# Designing a minibinder against a bacterial HPPK: notes on one site

An arginine on a target helix stands out at this site, with two more arginines further along the same helix and a mostly hydrophobic surface beside it. The target is 2-amino-4-hydroxy-6-hydroxymethyldihydropteridine pyrophosphokinase (HPPK) from Robiginitomaculum sp., an enzyme of folate biosynthesis. The binder is a 73-residue minibinder. Structures and outcomes here were all computed, not measured, so experiments could well disagree.

Target sequence: MDKKVGQRIFSSANKAYIGFGANLPYVKLAPADTIICAKSALMAKGVRVLRFSRLWESPAWPDPTEPAYVNAVAEVVTTLPPFMLLRTMRGIERQFGRRRSYRNAPRTLDLDLLSYENHCLRTVHLTLPHPGIESRAFVLLPLQDIAPDWQLPGSGKTMDRLVQSLSEESRNSVSPLNDDKMC

Starting design: LAFFYSSAERYKSPAYLKLGDYLYNIMEEDDDFLYSDKPFGRSSAEEYIRRVLARDPKFRRLYEEFEEEVRRQ

This is the structural model for those sequences.
């Protein structure tokens, strides 16, 4: 019954990267402020934030008259396993009123688990590294802010190579929000 | 609890993947504990897993399968 293996499983903190996105007000908070509050909600759950990127803005797609998206990435340390961390993140999204009623429905807050240590896995609920990470300027540019030496788990692609693989239009569609908004 | 052991080799295990997805579904239906204003740290996560093992026979079987795979590899 009692094996010391269980005691050793919680040996150390695990490094993960979490993407933040918002393009709708939440309780009259601008999307940038929503992201800052979401960071605080993660910390309140015991997820320690080591680094937090600049906030980045991009036009809404496919309808550019919708509010612009704001994105950021955090480097975090947690003792939660990947599936429990993901569930915690989904709970925070619900706390901020995320709705899934329509395709392209407006989004108060999106949290994406981008990577968890060097894990590579795919299940019904969880894919690591996140499947969109290689193709999304609004993920890669904020991630580069805080982790320029990061390598994609699995392939080992460097940050520089990942950013270079983005089209110039994709890279230019995303720009830093006012630098004084950094946490 | 071998489920919390963070080894890259374990993510390839069919048992680990089934266990993780099943746990996620259990947690989705048990919001009260996960949404408390207290930190959900290591000891709370461990306690949660022990309670699920005690209450859910399917989770227990999946966990045993995972432990067997860990023992072989």
């Amino acid at each position: 019954m009692d094996k010391k293996v269980g005691q050793r499983i919680f040996s150390s903190a695990n490094k993960a990267y979490i993407g933040f996105g918002a393009n709708l007000p939440y309780v009259k908070l601008a999307p940038a402020d929503t992201i800052i509050c979401a960071k605080s909600a993660l910390m309140a759950k015991g997820v320690r934030v080591l680094r937090f990127s600049r906030l980045w803005e991009s036009p809404a797609w496919p309808d550019p008259t919708e509010p612009a998206y704001v994105n950021a990435v955090a480097e975090v340390v947690t003792t939660l396993p990947p599936f429990m961390l993901l569930r915690t993140m989904r709970g925070i999204e619900r706390q901020f009123g995320r709705r899934r009623s329509y395709r392209n429905a407006p989004r108060t807050l999106d949290l994406d688990l981008l990577s968890y240590e060097n894990h590579c896995l795919r299940t019904v609920h969880l894919t690591l590294p996140h499947p969109g990470i290689e193709s999304r300027a609004f993920v890669l540019l904020p991630l580069q802010d805080i982790a320029p030496d990061w390598q994609l788990p699995g392939s080992g692609k460097t940050m520089d190579r990942l950013v270079q693989s983005l089209s110039e239009e994709s890279r230019n569609s995303v720009s830093p929000l006012n630098d004084d908004k950094m946490c | 609890l071998a489920f919390f052991y963070s080894s890259a080799e374990r993510y390839k295990s069919p048992a680990y993947l089934k266990l993780g997805d099943y746990l996620y579904n259990i947690m989705e239906e048990d919001d009260d504990f996960l949404y408390s204003d207290k930190p959900f740290g290591r000891s709370s996560a461990e306690e949660y897993i022990r309670r699920v093992l005690a209450r859910d026979p399917k989770f227990r079987r999946l966990y045993e399968e995972f432990e067997e795979e860990v023992r072989r590899q």

The arginine is the target's R87, followed by R90 and R94. Nearby lie the target's F83 and M84, and a loop running from N118 to L126 that includes H119 and H125. In the starting model, the binder's second helix supplied much of the contact: Y16 met F83, L23 met M84, Y24 and M27 met R87, and D21 and N25 reached the H125 loop. The starting design was the first working design, and each variant below was compared with the working design of its moment.

1. The first variant carried three substitutions: L to Y at position 17, D to E at position 37 and F to M at position 40. It ranked level with the working design, which stayed unchanged. On helix 2, L17 had rested on the target's L121 and T123; Y17 kept both and added a side-chain hydrogen bond to the backbone of C120. In a loop, M40 kept F40's backbone pairing with K45 and its contact with L80, but lost M84. D37 had no steady partner, and E37 only came near K45. Gains and losses may have cancelled out.

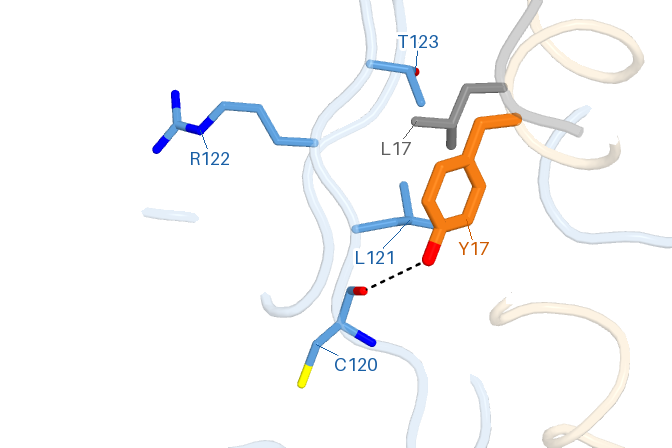
L to Y at position 17, with the old side chain in gray, the new one in orange and the target's C120, L121, R122 and T123 in blue. Only one of the repeated predictions is pictured each time, with dashes for its possible hydrogen bonds; the discussion ignores those that don't recur across predictions.

2. Next came E to V at position 28, alone. The variant was predicted to bind far more weakly, and the substitution was dropped. E28, on helix 2, had lain against the target's R87. The model gave no reliable placement for the variant, so V28's contacts could not be read. Valine has no charge to offer an arginine, which probably contributed.

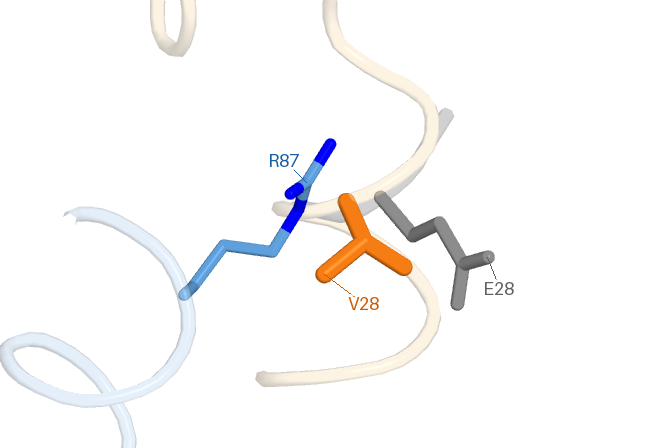
E to V at position 28, laid onto the earlier design's pose, beside the target's R87.

3. This variant combined L to E at position 1, Y to P at position 16 and N to T at position 25. It ranked worse, and none of the three was kept. L1 had no steady contact to lose. Y16 had covered the target's F83, and N25 had both touched and hydrogen-bonded H125. The variant's pose was too uncertain to show what replaced them. Proline tends to disrupt a helix, so P16 is a plausible culprit, but the three were never separated.

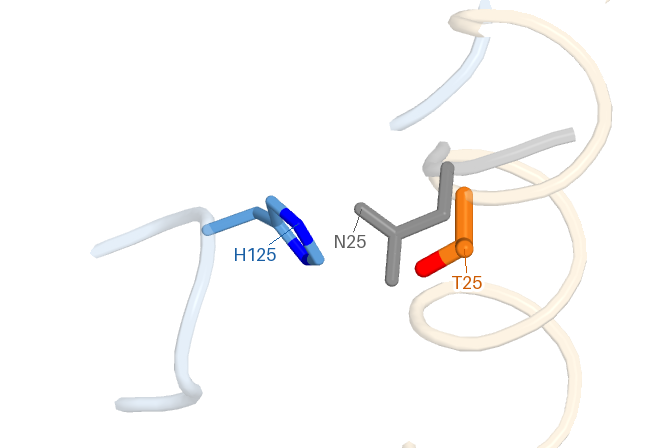
N to T at position 25, near the target's H125.

4. R to H at position 42 was tested by itself. It was predicted to be harmless, with no real change in rank, and the working design stayed as it was. R42, on helix 4, had placed its side chain against the target's F10 while its backbone hydrogen-bonded T79. H42 kept the backbone bond and rested on T79 instead of F10. One modest contact seems to have replaced another.

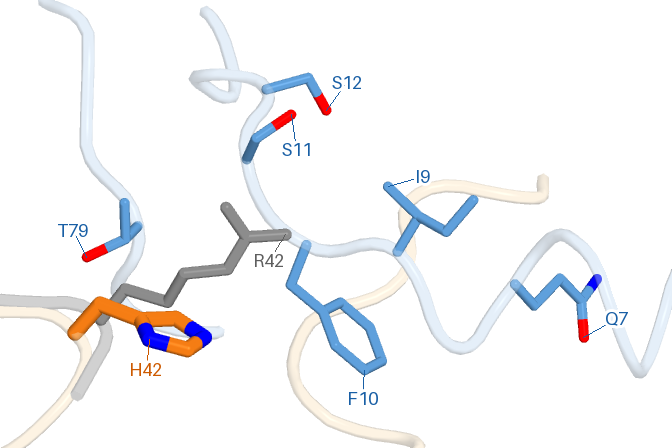
R to H at position 42, with the target's Q7, I9, F10, S11, S12 and T79.

5. Here Y to L at position 24, L to V at position 34 and P to K at position 39 came together. The variant ranked worse and was set aside. Y24 had the most to lose: from helix 2 it touched the target's L86, R87, R90 and H125. L34 made only slight contact with K45 and R87, and P39 with A44, K45 and G46. No dependable pose emerged for the variant. Losing the broad aromatic ring of Y24 may have mattered most, though the grouping leaves that unproven.

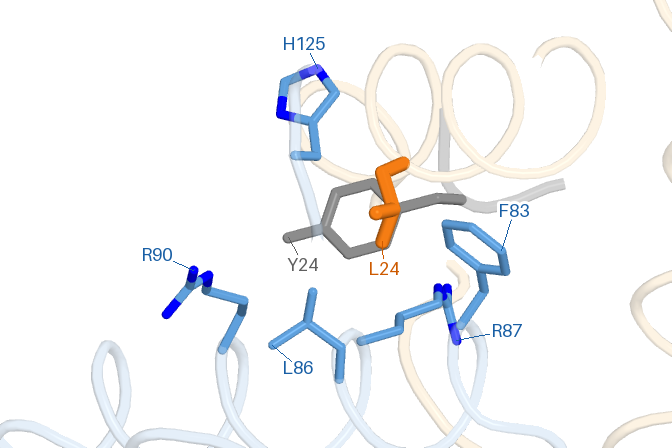
Y to L at position 24, with the target's F83, L86, R87, R90 and H125.

6. Two tyrosines were introduced at once, F to Y at position 3 and L to Y at position 23. Together they were predicted to be very harmful, and neither was kept. F3, in the N-terminal loop, had sat against the target's P81, and L23, on helix 2, against M84. Both are hydrophobic contacts, and a tyrosine brings a polar hydroxyl to each. That may be the problem, but the model could not place the variant with confidence, and the pair cannot be split.

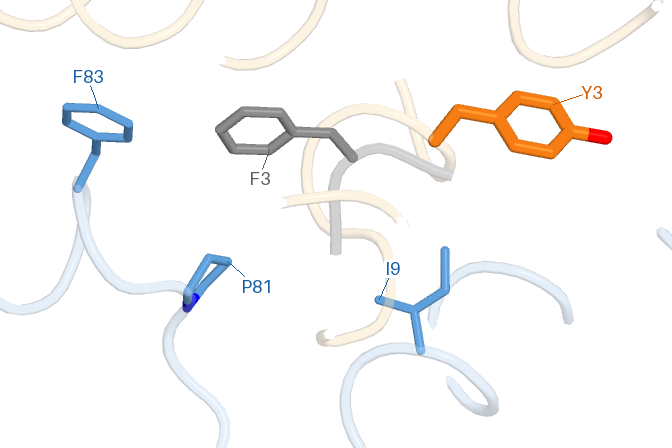
F to Y at position 3, with the target's I9, P81 and F83.

7. The only substitution in this variant was E to Y at position 46. It made no real difference to the ranking, and the working design carried on unchanged. Neither E46 nor Y46, on helix 4, had a steady contact with the target. A position that does not take part in the interface would be expected to tolerate such a swap.

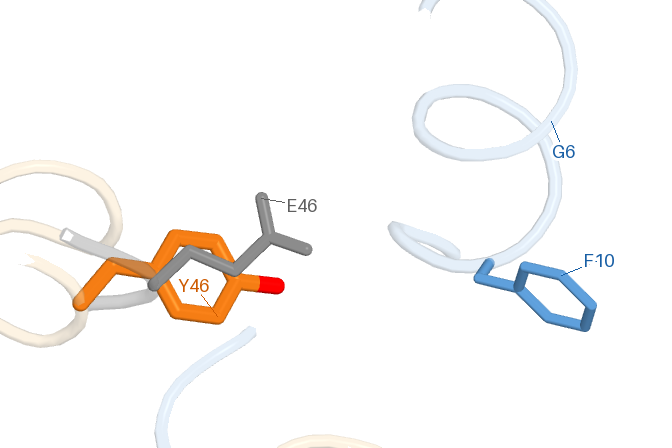
E to Y at position 46, with the target's G6 and F10 as the nearest residues drawn.

8. N to E at position 25 was made alone. This variant was predicted to bind far more tightly and became the new working design. The listed contacts do not show why: E25, like N25 before it, touched the target's H125 and hydrogen-bonded it. The added negative charge may suit the histidine, particularly if that ring is protonated.

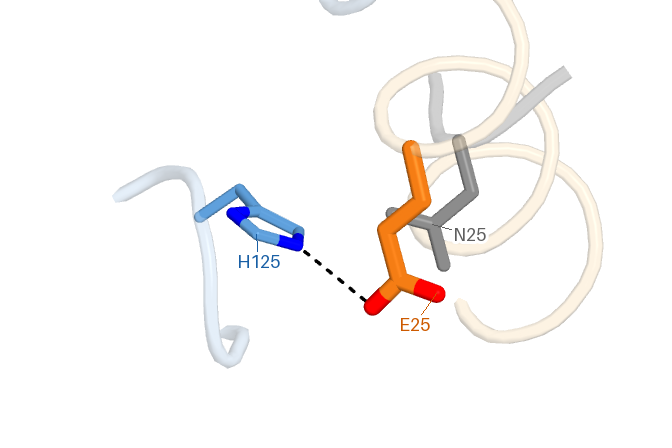
N to E at position 25, facing the target's H125.

9. With E25 in place, M to I at position 27 was tried. It ranked far worse and was not carried forward. M27 had lain against the target's M84 and R87 from helix 2, with a backbone hydrogen bond to R87 as well. No trustworthy pose was found for I27. Isoleucine is also hydrophobic, so greasiness alone does not seem to be enough; the shape of the long, unbranched methionine may matter.

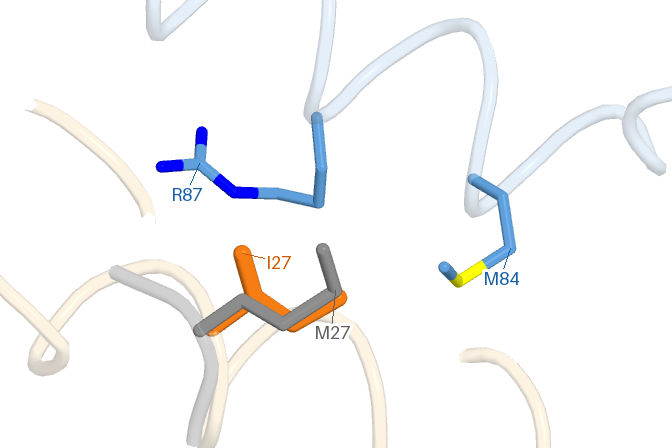
M to I at position 27, with the target's M84 and R87.

10. Y to W at position 11 enlarged an aromatic residue on helix 1. The variant was predicted to bind more weakly, and Y11 stayed. Y11 had touched the target's H119 and L121, whereas W11 held no steady contact. Elsewhere, the salt bridge between the binder's E28 and the target's R94 disappeared. Tryptophan may simply be too large here.

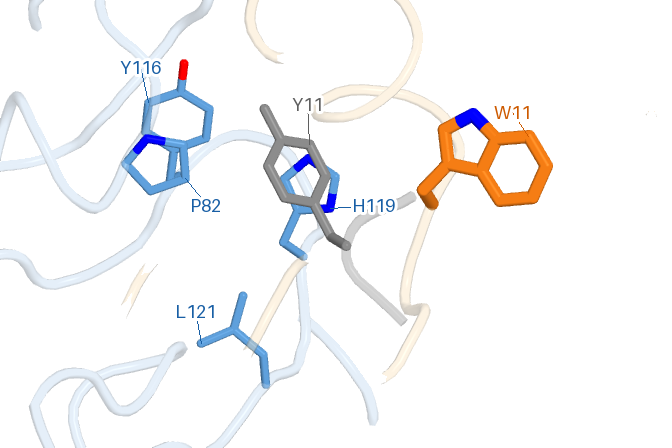
Y to W at position 11, with the target's P82, Y116, H119 and L121.

11. G to I at position 20 and L to K at position 34 were introduced together. The pair was predicted to be severely harmful, and both were dropped. G20, on helix 2, had made slight contact with the target's F83, and L34, on helix 3, had rested on R94. The variant's pose was not reliable enough to read. A lysine beside arginines invites charge repulsion, but the isoleucine could equally be to blame.

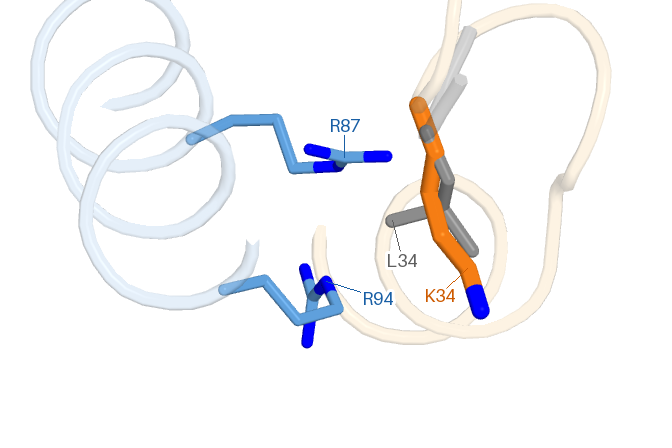
L to K at position 34, with the target's R87 and R94.

12. F to Y at position 33 added one hydroxyl on helix 3. It ranked worse, so F33 was retained. Y33 still lay against the target's R87, as F33 had, and it gained hydrogen bonds to both the side chain and the backbone of T88. The contacts therefore do not explain the loss; they show only that more hydrogen bonds need not mean a better prediction.

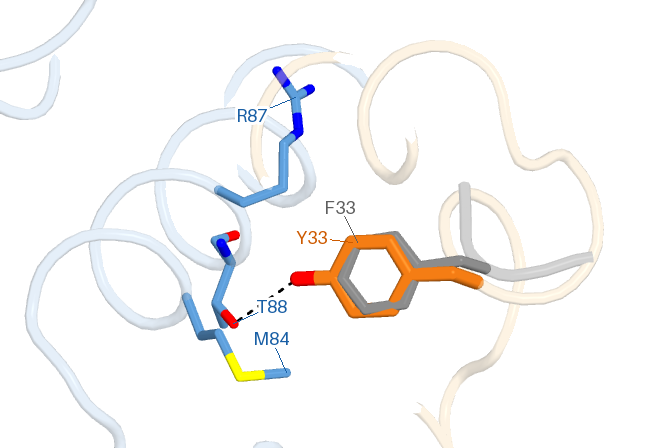
F to Y at position 33, with the target's M84, R87 and T88.

13. Three substitutions arrived together: Y to N at position 5, A to P at position 8 and L to Q at position 17. The variant ranked better, and all three entered the working design. Y5's contact with the target's F10 was lost, as was A8's slight one with H119. Q17 kept T123 but not L121. The binder's S6 gained a hydrogen bond to N14. That single gain hardly accounts for the improvement, and no one substitution can be credited.

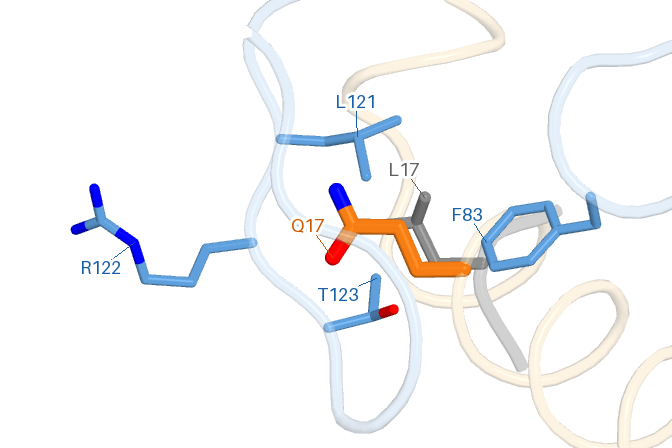
L to Q at position 17, with the target's F83, L121, R122 and T123.

14. Y to K at position 16 was next, on its own. It was predicted to be strongly harmful, and Y16 was kept. The tyrosine's contact with the target's F83 vanished, and K16 found no steady partner. Y11 moved onto F83 and Y24 onto R90, while Y48 let go of M84. A charged lysine is a poor stand-in for an aromatic ring against phenylalanine, which probably outweighed those gains.

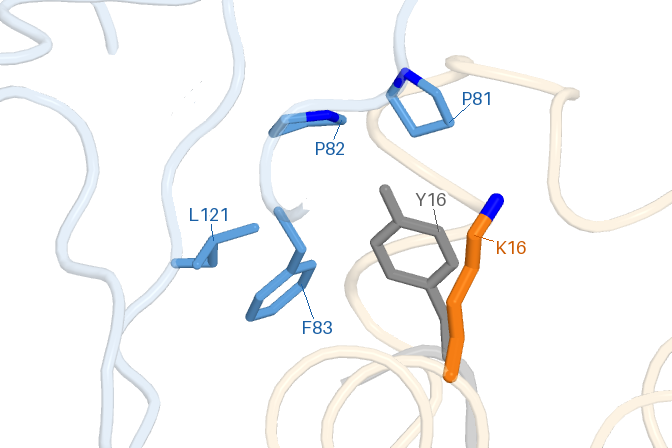
Y to K at position 16, with the target's P81, P82, F83 and L121.

15. Position 11 came up again, this time as Y to A. The variant was predicted to bind more tightly and became the working design. A11 still touched the target's H119, as Y11 had. Around it, S6 exchanged its hydrogen bond to N14 for one to H119, P8 met N118 and Q17 regained L121, although Y48 lost M84. The smaller side chain may have let its neighbors settle closer.

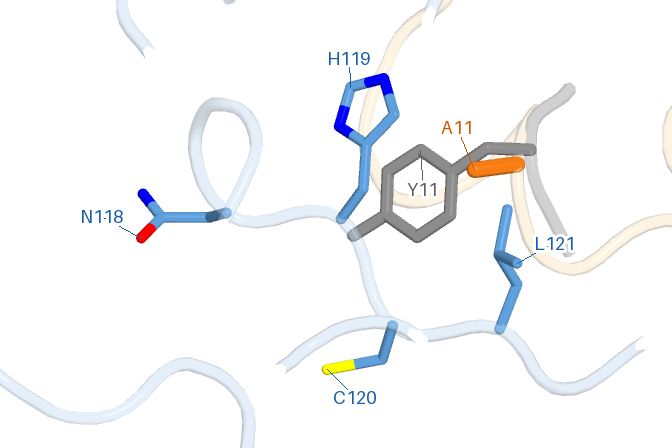
Y to A at position 11, with the target's N118, H119, C120 and L121.

16. The last variant paired S to A at position 6 with L to D at position 34. It ranked better, and both were kept. A6 now hydrogen-bonded the target's H119 through its backbone, replacing the bond S6 had made. L34 had only grazed R87 and R94; D34 formed salt bridges with both. E28 also gained salt bridges to these two arginines, and M27 a backbone hydrogen bond to R87, while Y24 lost its hydrogen bond there. Opposite charges probably helped, though S6A came along too.

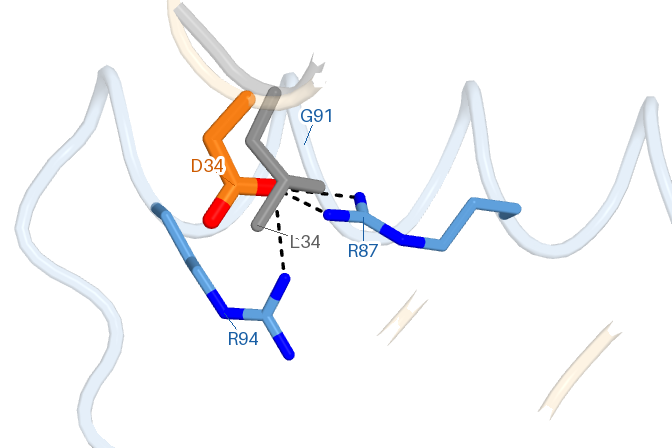
L to D at position 34, with the target's R87, G91 and R94.

This last working design was the overall best, and it ranked far better than the start. It differs by N5, A6, P8, A11, Q17, E25 and D34.

Final design: LAFFNASPERAKSPAYQKLGDYLYEIMEEDDDFDYSDKPFGRSSAEEYIRRVLARDPKFRRLYEEFEEEVRRQ

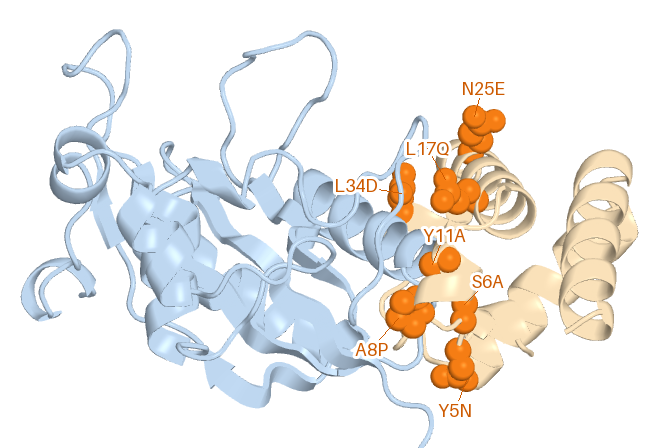
The whole final complex, with the target in pale blue, the binder in pale orange and the side chains that differ from the start as orange spheres.

What this target wants from a binder, as far as the predictions go, is acid near its arginines and well-shaped hydrophobic contacts beside them. For R87 and R94, they favor E28, and probably D34, though every substitution at position 34 came with others. At H125, E25 is the clearest single gain, and D21 serves the same loop in the final model. Against F83 and M84, they favor an aromatic at 16 and methionine at 27, while F33 does better over R87 without a hydroxyl. Keeping L23, Y24 and F3 looks prudent, although these were only changed in groups. Near H119, a small residue at 11 is favored over a bulky one. Positions 42 and 46 tolerated their single changes. What to avoid is losing the acid at 28, putting lysine at 16, and, less certainly, placing lysine at 34 or proline within helix 2. Nor should hydrogen bonds be counted as gains in themselves, as Y33 showed.